# A minibinder against a cupin domain

A leucine stands in a proline-rich loop of our target, a cupin type-2 domain-containing protein from Actinomycetes. We approach this site with a 93-residue minibinder. All structures and outcomes here come from computation, and no affinity has been measured.

Target: MSSKEQMAGSAESQARLAELSSAITVLQSAKPPFVPEGAEGMTIRVDYPPGNPGLPPHRHSGPAFGYVLEGEMLFELEGEPERVIRAGETFWEPGGEVIHYQDGNNRTDAWSRFIVTMFCAPGQPMVTLVDDEELVQRRHLRAPRPGA

Starting binder: NDDNYEVYVQIILTRQTDGDGDLIWNLSVFIYEVDSDDRDDFVVMATFSDIDDDADDILDEGYDYLDDLDEDDYSEDVQDGIEEAKDRLDDLR

Folding the sequences together gives this model.
């Protein structure tokens, strides 16, 4: 028996232990600044075809936590630089006054799909769009975009 | 330019609980344009809510709102979006 066979057995044992040790993995941990009193939790699935830019700038009445199942999301919140969220990665947003500028499919050649759990104030719609006058008034809070 | 995403339609119909604990329907209808060269086109945005057990009344309210819009105020592409939204609301009934 060679030393390579002994090392192979040890590597297989460590691979099995690593698999068992990863049964619970924290993908995201965040402290929302608030959760609406009496909030209703909703989990939704968003499926965007290639090139779909998502919603116009909008708000949610409470915090949301998301996960990208497939493809790539272009994600931008007021006060933060835009970033690409890839499959297997998470995102979150505080809701309230913070404008969600971009939530579209970053792929022009594939679908992108997300799961989002959000906590909505009772009776409030899931999404409220922000009108152009307010966007102008708040533009100074938007982070510079790379490649713009 | 890319003509495939000039106008977008999003309809969001949810069953949720209001602040008094009553089950309600919320309907949001959004028709919007992204990266358009025509800056005169408008985003159509309307939100409705209703306590009814059946969504038919709120879907009718959304349909009637769209049907009452003056199409001459909108570009041809937005007019097509309005008609698509009406068709989707009708199909949900």
């Amino acid at each position: 028996m060679s030393s390579k066979e002994q090392m192979a057995g040890s590597a297989e044992s460590q691979a099995r232990l690593a698999e068992l040790s990863s049964a619970i993995t924290v993908l995201q941990s965040a402290k929302p600044p608030f959760v609406p009193e009496g909030a209703e939790g909703m989990t939704i699935r968003v499926d965007y075809p290639p090139g779909n830019p998502g919603l116009p700038p909008h708000r949610h009445s409470g915090p949301a936590f998301g996960y990208v199942l497939e493809g790539e999301m272009l994600f931008e919140l007021e006060g933060e630089p835009e970033r690409v969220i890839r499959a297997g990665e998470t995102f979150w947003e505080p809701g309230g006054e913070v404008i969600h500028y971009q939530d579209g499919n970053n792929r022009t050649d594939a679908w992108s799909r997300f799961i989002v759990t959000m906590f909505c104030a009772p009776g409030q719609p899931m999404v409220t769009l922000v009108d152009d006058e307010e966007l102008v008034q708040r533009r100074h809070l938007r982070a510079p975009r790379p490649g713009a | 330019n890319d003509d495939n995403y000039e106008v977008y339609v999003q309809i969001i119909l949810t069953r949720q609980t209001d602040g008094d604990g009553d089950l309600i329907w919320n309907l949001s209808v959004f028709i919007y344009e992204v990266d358009s060269d025509d800056r005169d086109d408008f985003v159509v945005m309307a939100t409705f809510s209703d306590i009814d057990d059946d969504a038919d009344d709120i879907l009718d309210e959304g349909y009637d709102y769209l049907d009452d819009l003056d199409e001459d105020d909108y570009s041809e592409d937005v007019q097509d979006g309005i008609e698509e939204a009406k068709d989707r609301l009708d199909d949900l009934r």

The leucine is Leu55, in the target loop spanning Gly51 to Pro57. A second target loop, including Pro122 to Leu129, supplies more nonpolar side chains and exposed backbone. The binder meets both with three strands. Each mutant is compared with the parent, meaning the best design so far.

## The second strand and its surroundings

If Phe30Trp goes ahead, the parent is predicted to remain the better binder. The binder's Phe30 rests against target Val127 and Leu129, whereas the mutant cannot be placed reliably. The larger indole may fit this nonpolar patch poorly.

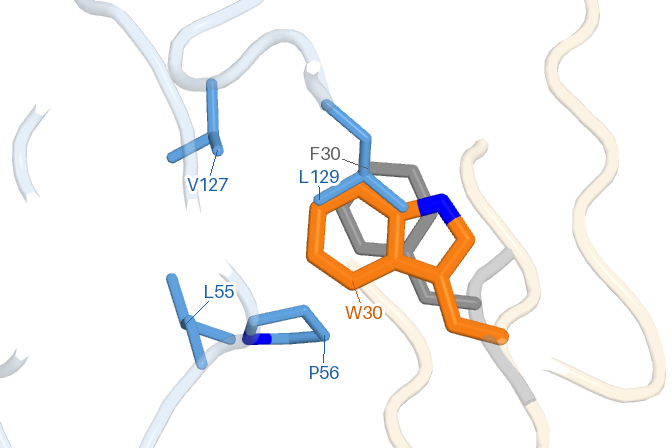
Phe30Trp beside target Leu55, Pro56, Val127 and Leu129, with the old side chain gray, the new one orange and target residues blue. In every panel, a dashed line is a polar contact in that particular model; the discussion ignores those that don't recur across predictions.

With Gly19Glu and Val44Ile installed, the design is expected to prove a superior binder. Binder loop position 19 grazes target Pro122 as glycine, and Gly123 too as glutamate. Position 44, on the third strand, makes no lasting contact either way, while binder Thr14 gains contact with target Met42. These small changes do not single out a cause. Both replacements enter the parent.

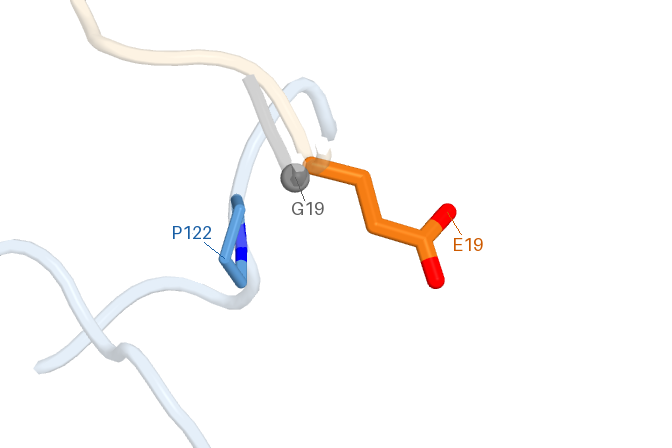
Gly19Glu near target Pro122.

What Ser28Met and Arg39Tyr do together is sharply reduce predicted binding. In the parent, second-strand Ser28 only brushes target Pro125 and Val127, and loop residue Arg39 brushes Pro56 and Pro57. The mutant has no dependable pose. Crowding by methionine or loss of the positive charge could be responsible.

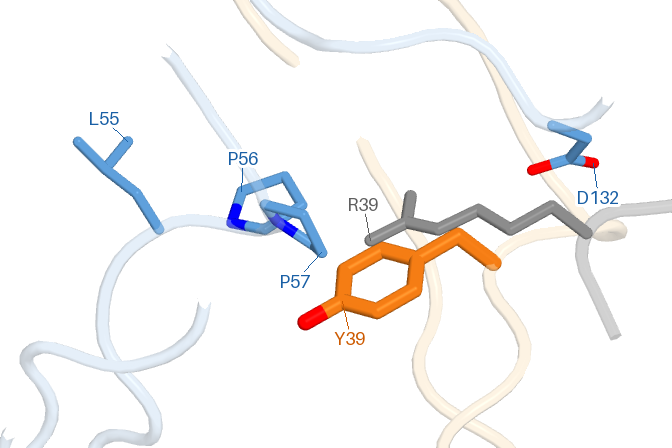
Arg39Tyr, laid onto the parent's pose, near target Leu55, Pro56, Pro57 and Asp132.

In silico, the Tyr32Glu mutant's affinity falls far below the parent's. The binder's Tyr32 lies against target Gly54 and Pro56 and hydrogen-bonds to the Gly54 backbone. With glutamate, no trustworthy complex emerges. A carboxylate probably cannot replace a ring that both covers proline and presents a hydroxyl.

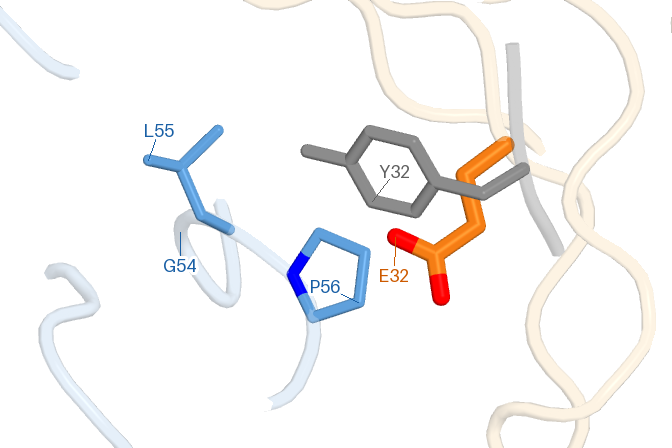
Tyr32Glu beside target Gly54, Leu55 and Pro56.

If Asp18Asn and Phe30Gly go ahead, the parent should be much the better binder in the model. First-strand Asp18 only skims target Pro122 and Gly123, while Phe30 in this parent contacts Leu55, Val127 and Leu129. The mutant's placement is uncertain. Removing a ring that bridges both target loops is the likelier cause, although it is not isolated here.

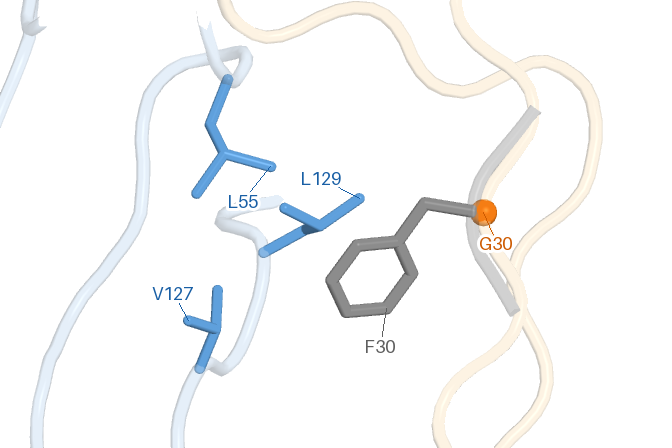
Phe30Gly, laid onto the parent's pose, beside target Leu55, Val127 and Leu129.

With Phe30Tyr installed, the design is predicted to be a far inferior binder. The phenylalanine's contacts with target Leu55, Val127 and Leu129 give way to an unresolved binding mode. Burying a hydroxyl is costly unless it finds a partner, which may be the difficulty in this parent.

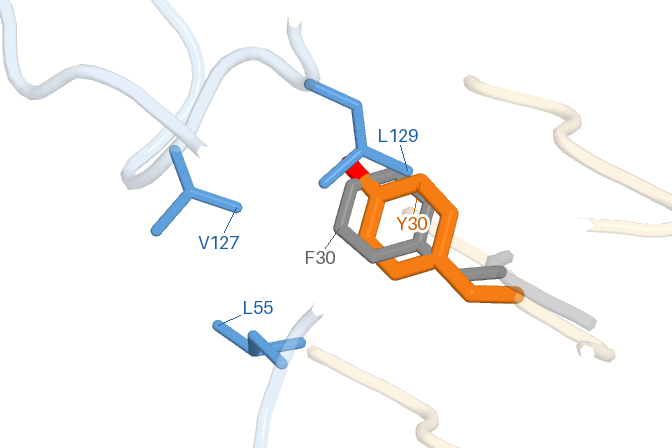
Phe30Tyr among target Leu55, Val127 and Leu129.

## Across the first and second strands

What Gln10Met and Asp73Glu do is boost predicted binding. First-strand position 10 touches target Leu55 before and after, loop position 73 has no persistent target contact, and binder Thr14 loses its contact with Met42. Methionine plausibly suits leucine better than a polar amide does, but the pair cannot be separated. Both are carried forward.

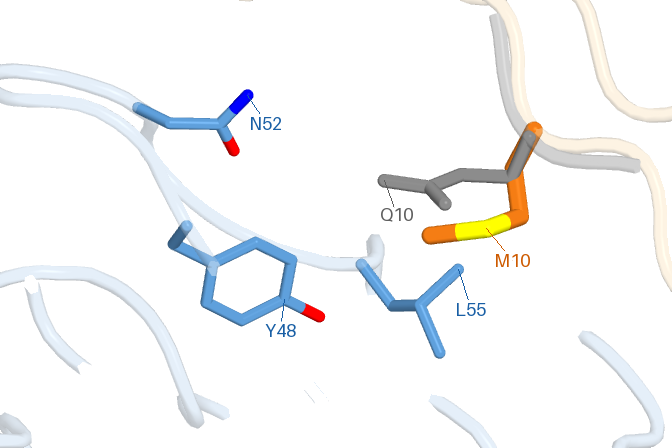
Gln10Met near target Tyr48, Asn52 and Leu55.

In silico, the Ser28Val mutant's affinity declines steeply relative to the parent's. The binder's serine lies just within reach of target Pro125 and Val127, and valine leaves the complex without a reliable arrangement. Taken with the earlier methionine mutant, this suggests little room here, despite the nonpolar neighbors.

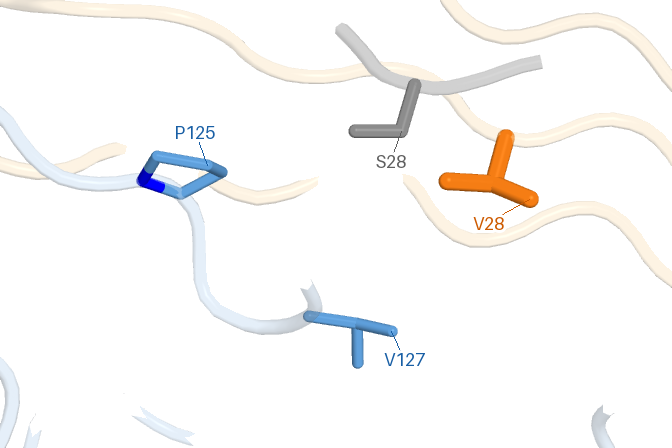
Ser28Val beside target Pro125 and Val127.

If Asn26Phe goes ahead, the parent is predicted to be outperformed by a wide margin. Second-strand Asn26 hydrogen-bonds to the target's Gly123 backbone, whereas phenylalanine lies along Gly123, Gln124 and Pro125. Broad ring contact with backbone and proline appears to be worth more than that bond.

The rest of the interface adjusts. Binder Gln16 meets target Glu40, Glu19 settles against Pro122, and Arg39 bonds to the Asn105 backbone. Binder Phe42 and Met45 leave target Leu129, and Thr47 leaves Pro125. This mutant becomes the parent.

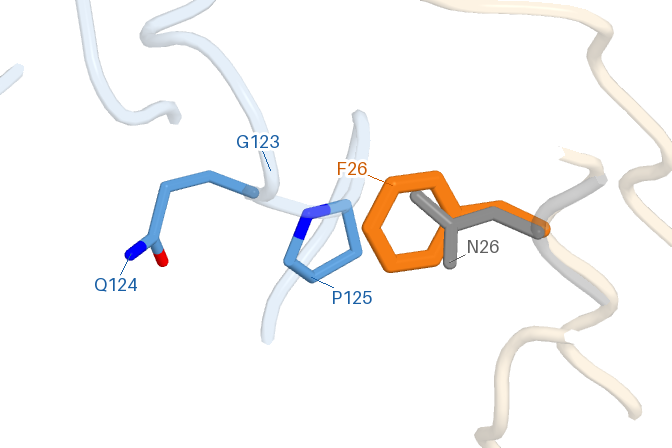
Asn26Phe along target Gly123, Gln124 and Pro125.

## Around the target's leucine loop

With Tyr32Lys and Arg39Ser installed, the design is expected to prove a much inferior binder. Lysine touches target Pro53 but lacks the tyrosine's Gly54 bond and Pro56 contact. Serine merely approaches target Arg145, giving up the arginine's Pro53 contact and Asn105 bond. The binder shifts: Tyr8 gains target Gly51 and Phe42 gains Leu55, but Ile12 and Phe30 lose Val127, and Val34 loses Pro53. Either replaced side chain may have helped hold the pose.

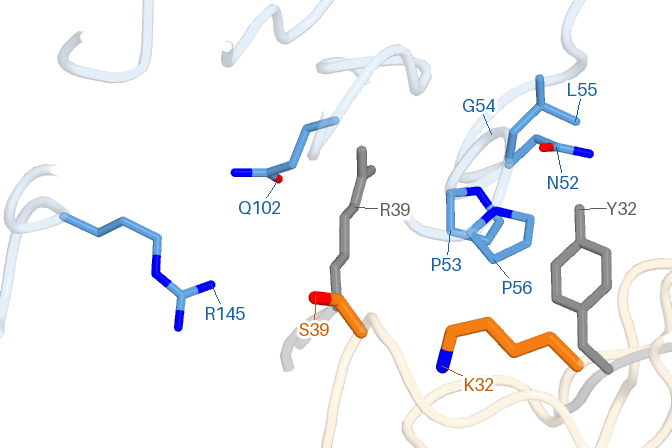
Tyr32Lys and Arg39Ser near target Pro53, Gly54, Pro56 and Arg145.

What Phe30Tyr and Phe42Thr do, basically, is leave predicted binding as it was. Tyr30 keeps target Leu55 and Leu129 and trades packing against Val127 for a hydrogen bond to its backbone. On the third strand, Thr42 retains Pro56 but loses Pro57, and elsewhere binder Gln16 loses Glu40. The hydroxyl apparently finds a partner now. Its different fate could reflect Thr42 or the changed parent. Neither replacement is kept.

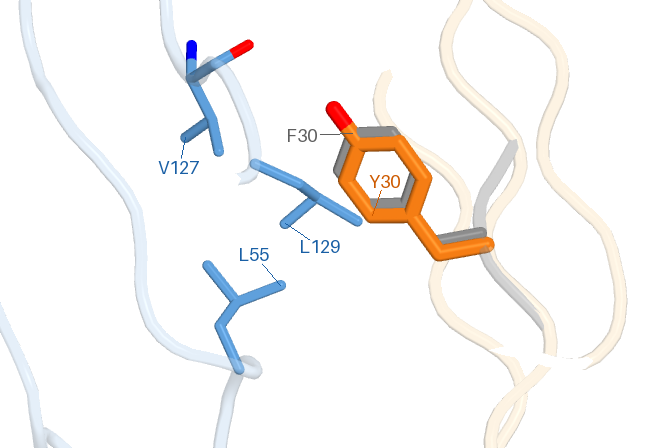
Phe30Tyr beside target Leu55, Val127 and Leu129.

In silico, affinity declines for the mutant carrying Phe42Val and Ile44Trp. Valine retains only Pro56 of the target's proline pair, and tryptophan loses the Pro56 contact that Ile44 makes in this parent. Binder Arg39 gains a bond to the target's Asn52 backbone, but Gln16 loses Glu40, Glu19 loses Pro122, and Asp40 loses its bond to Gln102. Thinner coverage of the prolines may contribute, and the parent stays.

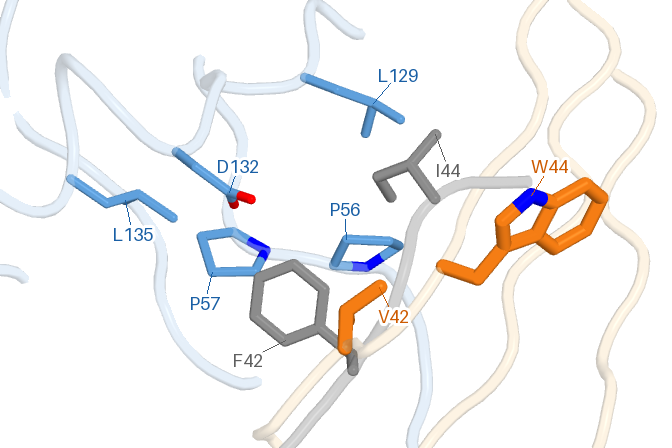
Phe42Val and Ile44Trp near target Pro56, Pro57, Leu129, Asp132 and Leu135.

## The end of the first strand and its partners

If Glu19Asp goes ahead, the parent is predicted to be roughly matched as a binder. The shorter side chain lets go of target Pro122, while binder Gln16 loses Met42 and gains a bond to the Gly123 backbone. The Pro122 contact seems dispensable, though the parent keeps glutamate.

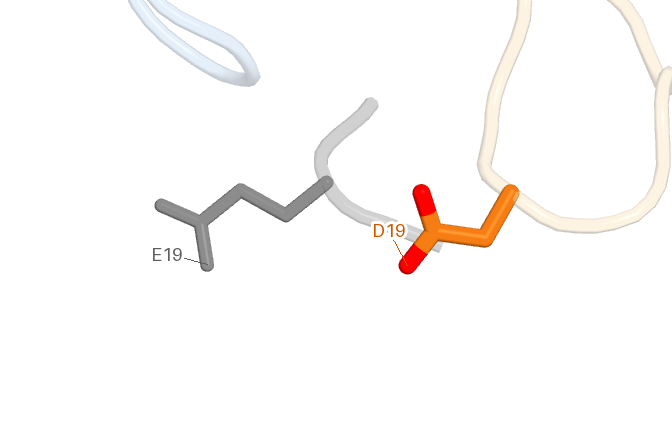
Glu19Asp, with the parent laid onto the new pose and no target residue close enough to draw.

With Asp18Glu and Phe42Glu installed, the design is modelled as a far inferior binder. Position 18 loses its faint contact with target Pro122 and Gly123, and position 42 leaves both Pro56 and Pro57. The pose moves, restoring the old Met45 and Thr47 contacts and letting Gln16 bond to target Gly123, but Glu19 loses Pro122 and Arg39 loses Pro53 and Asn105. Since threonine at 42 was tolerated in one pairing, a charge beside the prolines may matter more than the missing ring. Asp18Glu could also contribute.

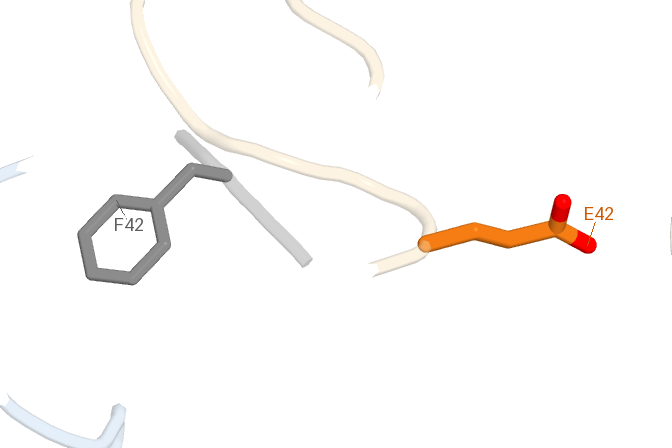
Phe42Glu, with the parent laid onto the new pose and no target residue close enough to draw.

What Gln16Asn and Thr17Trp do is greatly reduce predicted binding. Asparagine keeps the bond to the target's Gln124 backbone and adds one to Ala121, but no longer lies against Glu40 and Met42. Position 17 trades its backbone bond with Glu40 for one with Gly123. Binder Tyr8 gains contacts along target Pro49 to Gly51, while Ile12 and Phe30 lose Val127 and Tyr32 loses Pro56. The new contacts apparently cannot offset the lost packing, and the blame cannot be divided between the replacements.

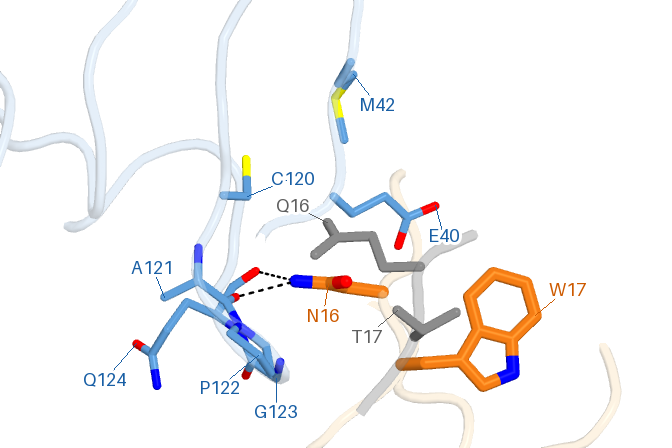
Gln16Asn and Thr17Trp near target Glu40, Met42, Ala121, Gly123 and Gln124.

## The whole interface

The best design is the Asn26Phe mutant, which also carries Gln10Met, Gly19Glu, Val44Ile and Asp73Glu. Its interface is modelled with confidence, and it is predicted to bind far better than the starting design.

Final binder: NDDNYEVYVMIILTRQTDEDGDLIWFLSVFIYEVDSDDRDDFVIMATFSDIDDDADDILDEGYDYLDDLDEDEYSEDVQDGIEEAKDRLDDLR

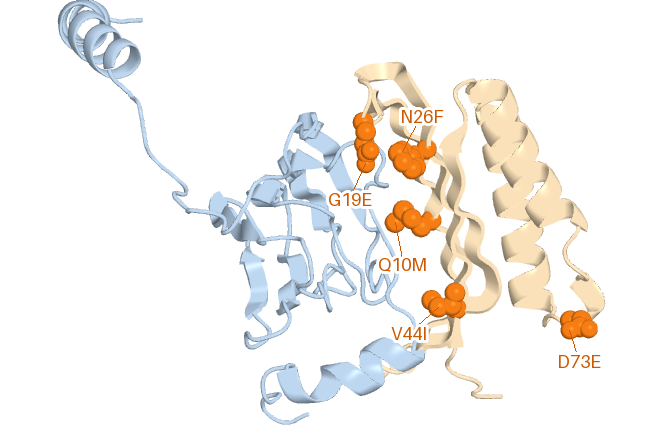
The final complex, with the target pale blue, the binder pale orange and side chains that differ from the start as orange spheres.

The predictions favor nonpolar coverage of both target loops. Binder Phe26, along target Gly123 to Pro125, is the clearest single gain. Phe30 bridges Leu55, Val127 and Leu129, flanked by Met10 against Tyr48 and Leu55 and by Ile12 against Met126 and Val127. Tyr32 offers a ring to Pro56 and a hydrogen bond to Gly54, while Phe42 and Ile44 add uncharged cover at the adjacent prolines.

At the edges, the favored design retains polar contacts: binder Gln16 and Thr17 near target Glu40, Arg39 at the Asn105 backbone, and Asp40 in salt bridges with Arg142 and Arg145. Position 19 accepts either acidic residue.

The predictions argue for keeping position 28 small, avoiding tryptophan at 30 and treating tyrosine there as dependent on context. On evidence partly from paired replacements, they also disfavor glycine at 30, a charge at 32 or 42, and tryptophan at 17 or 44.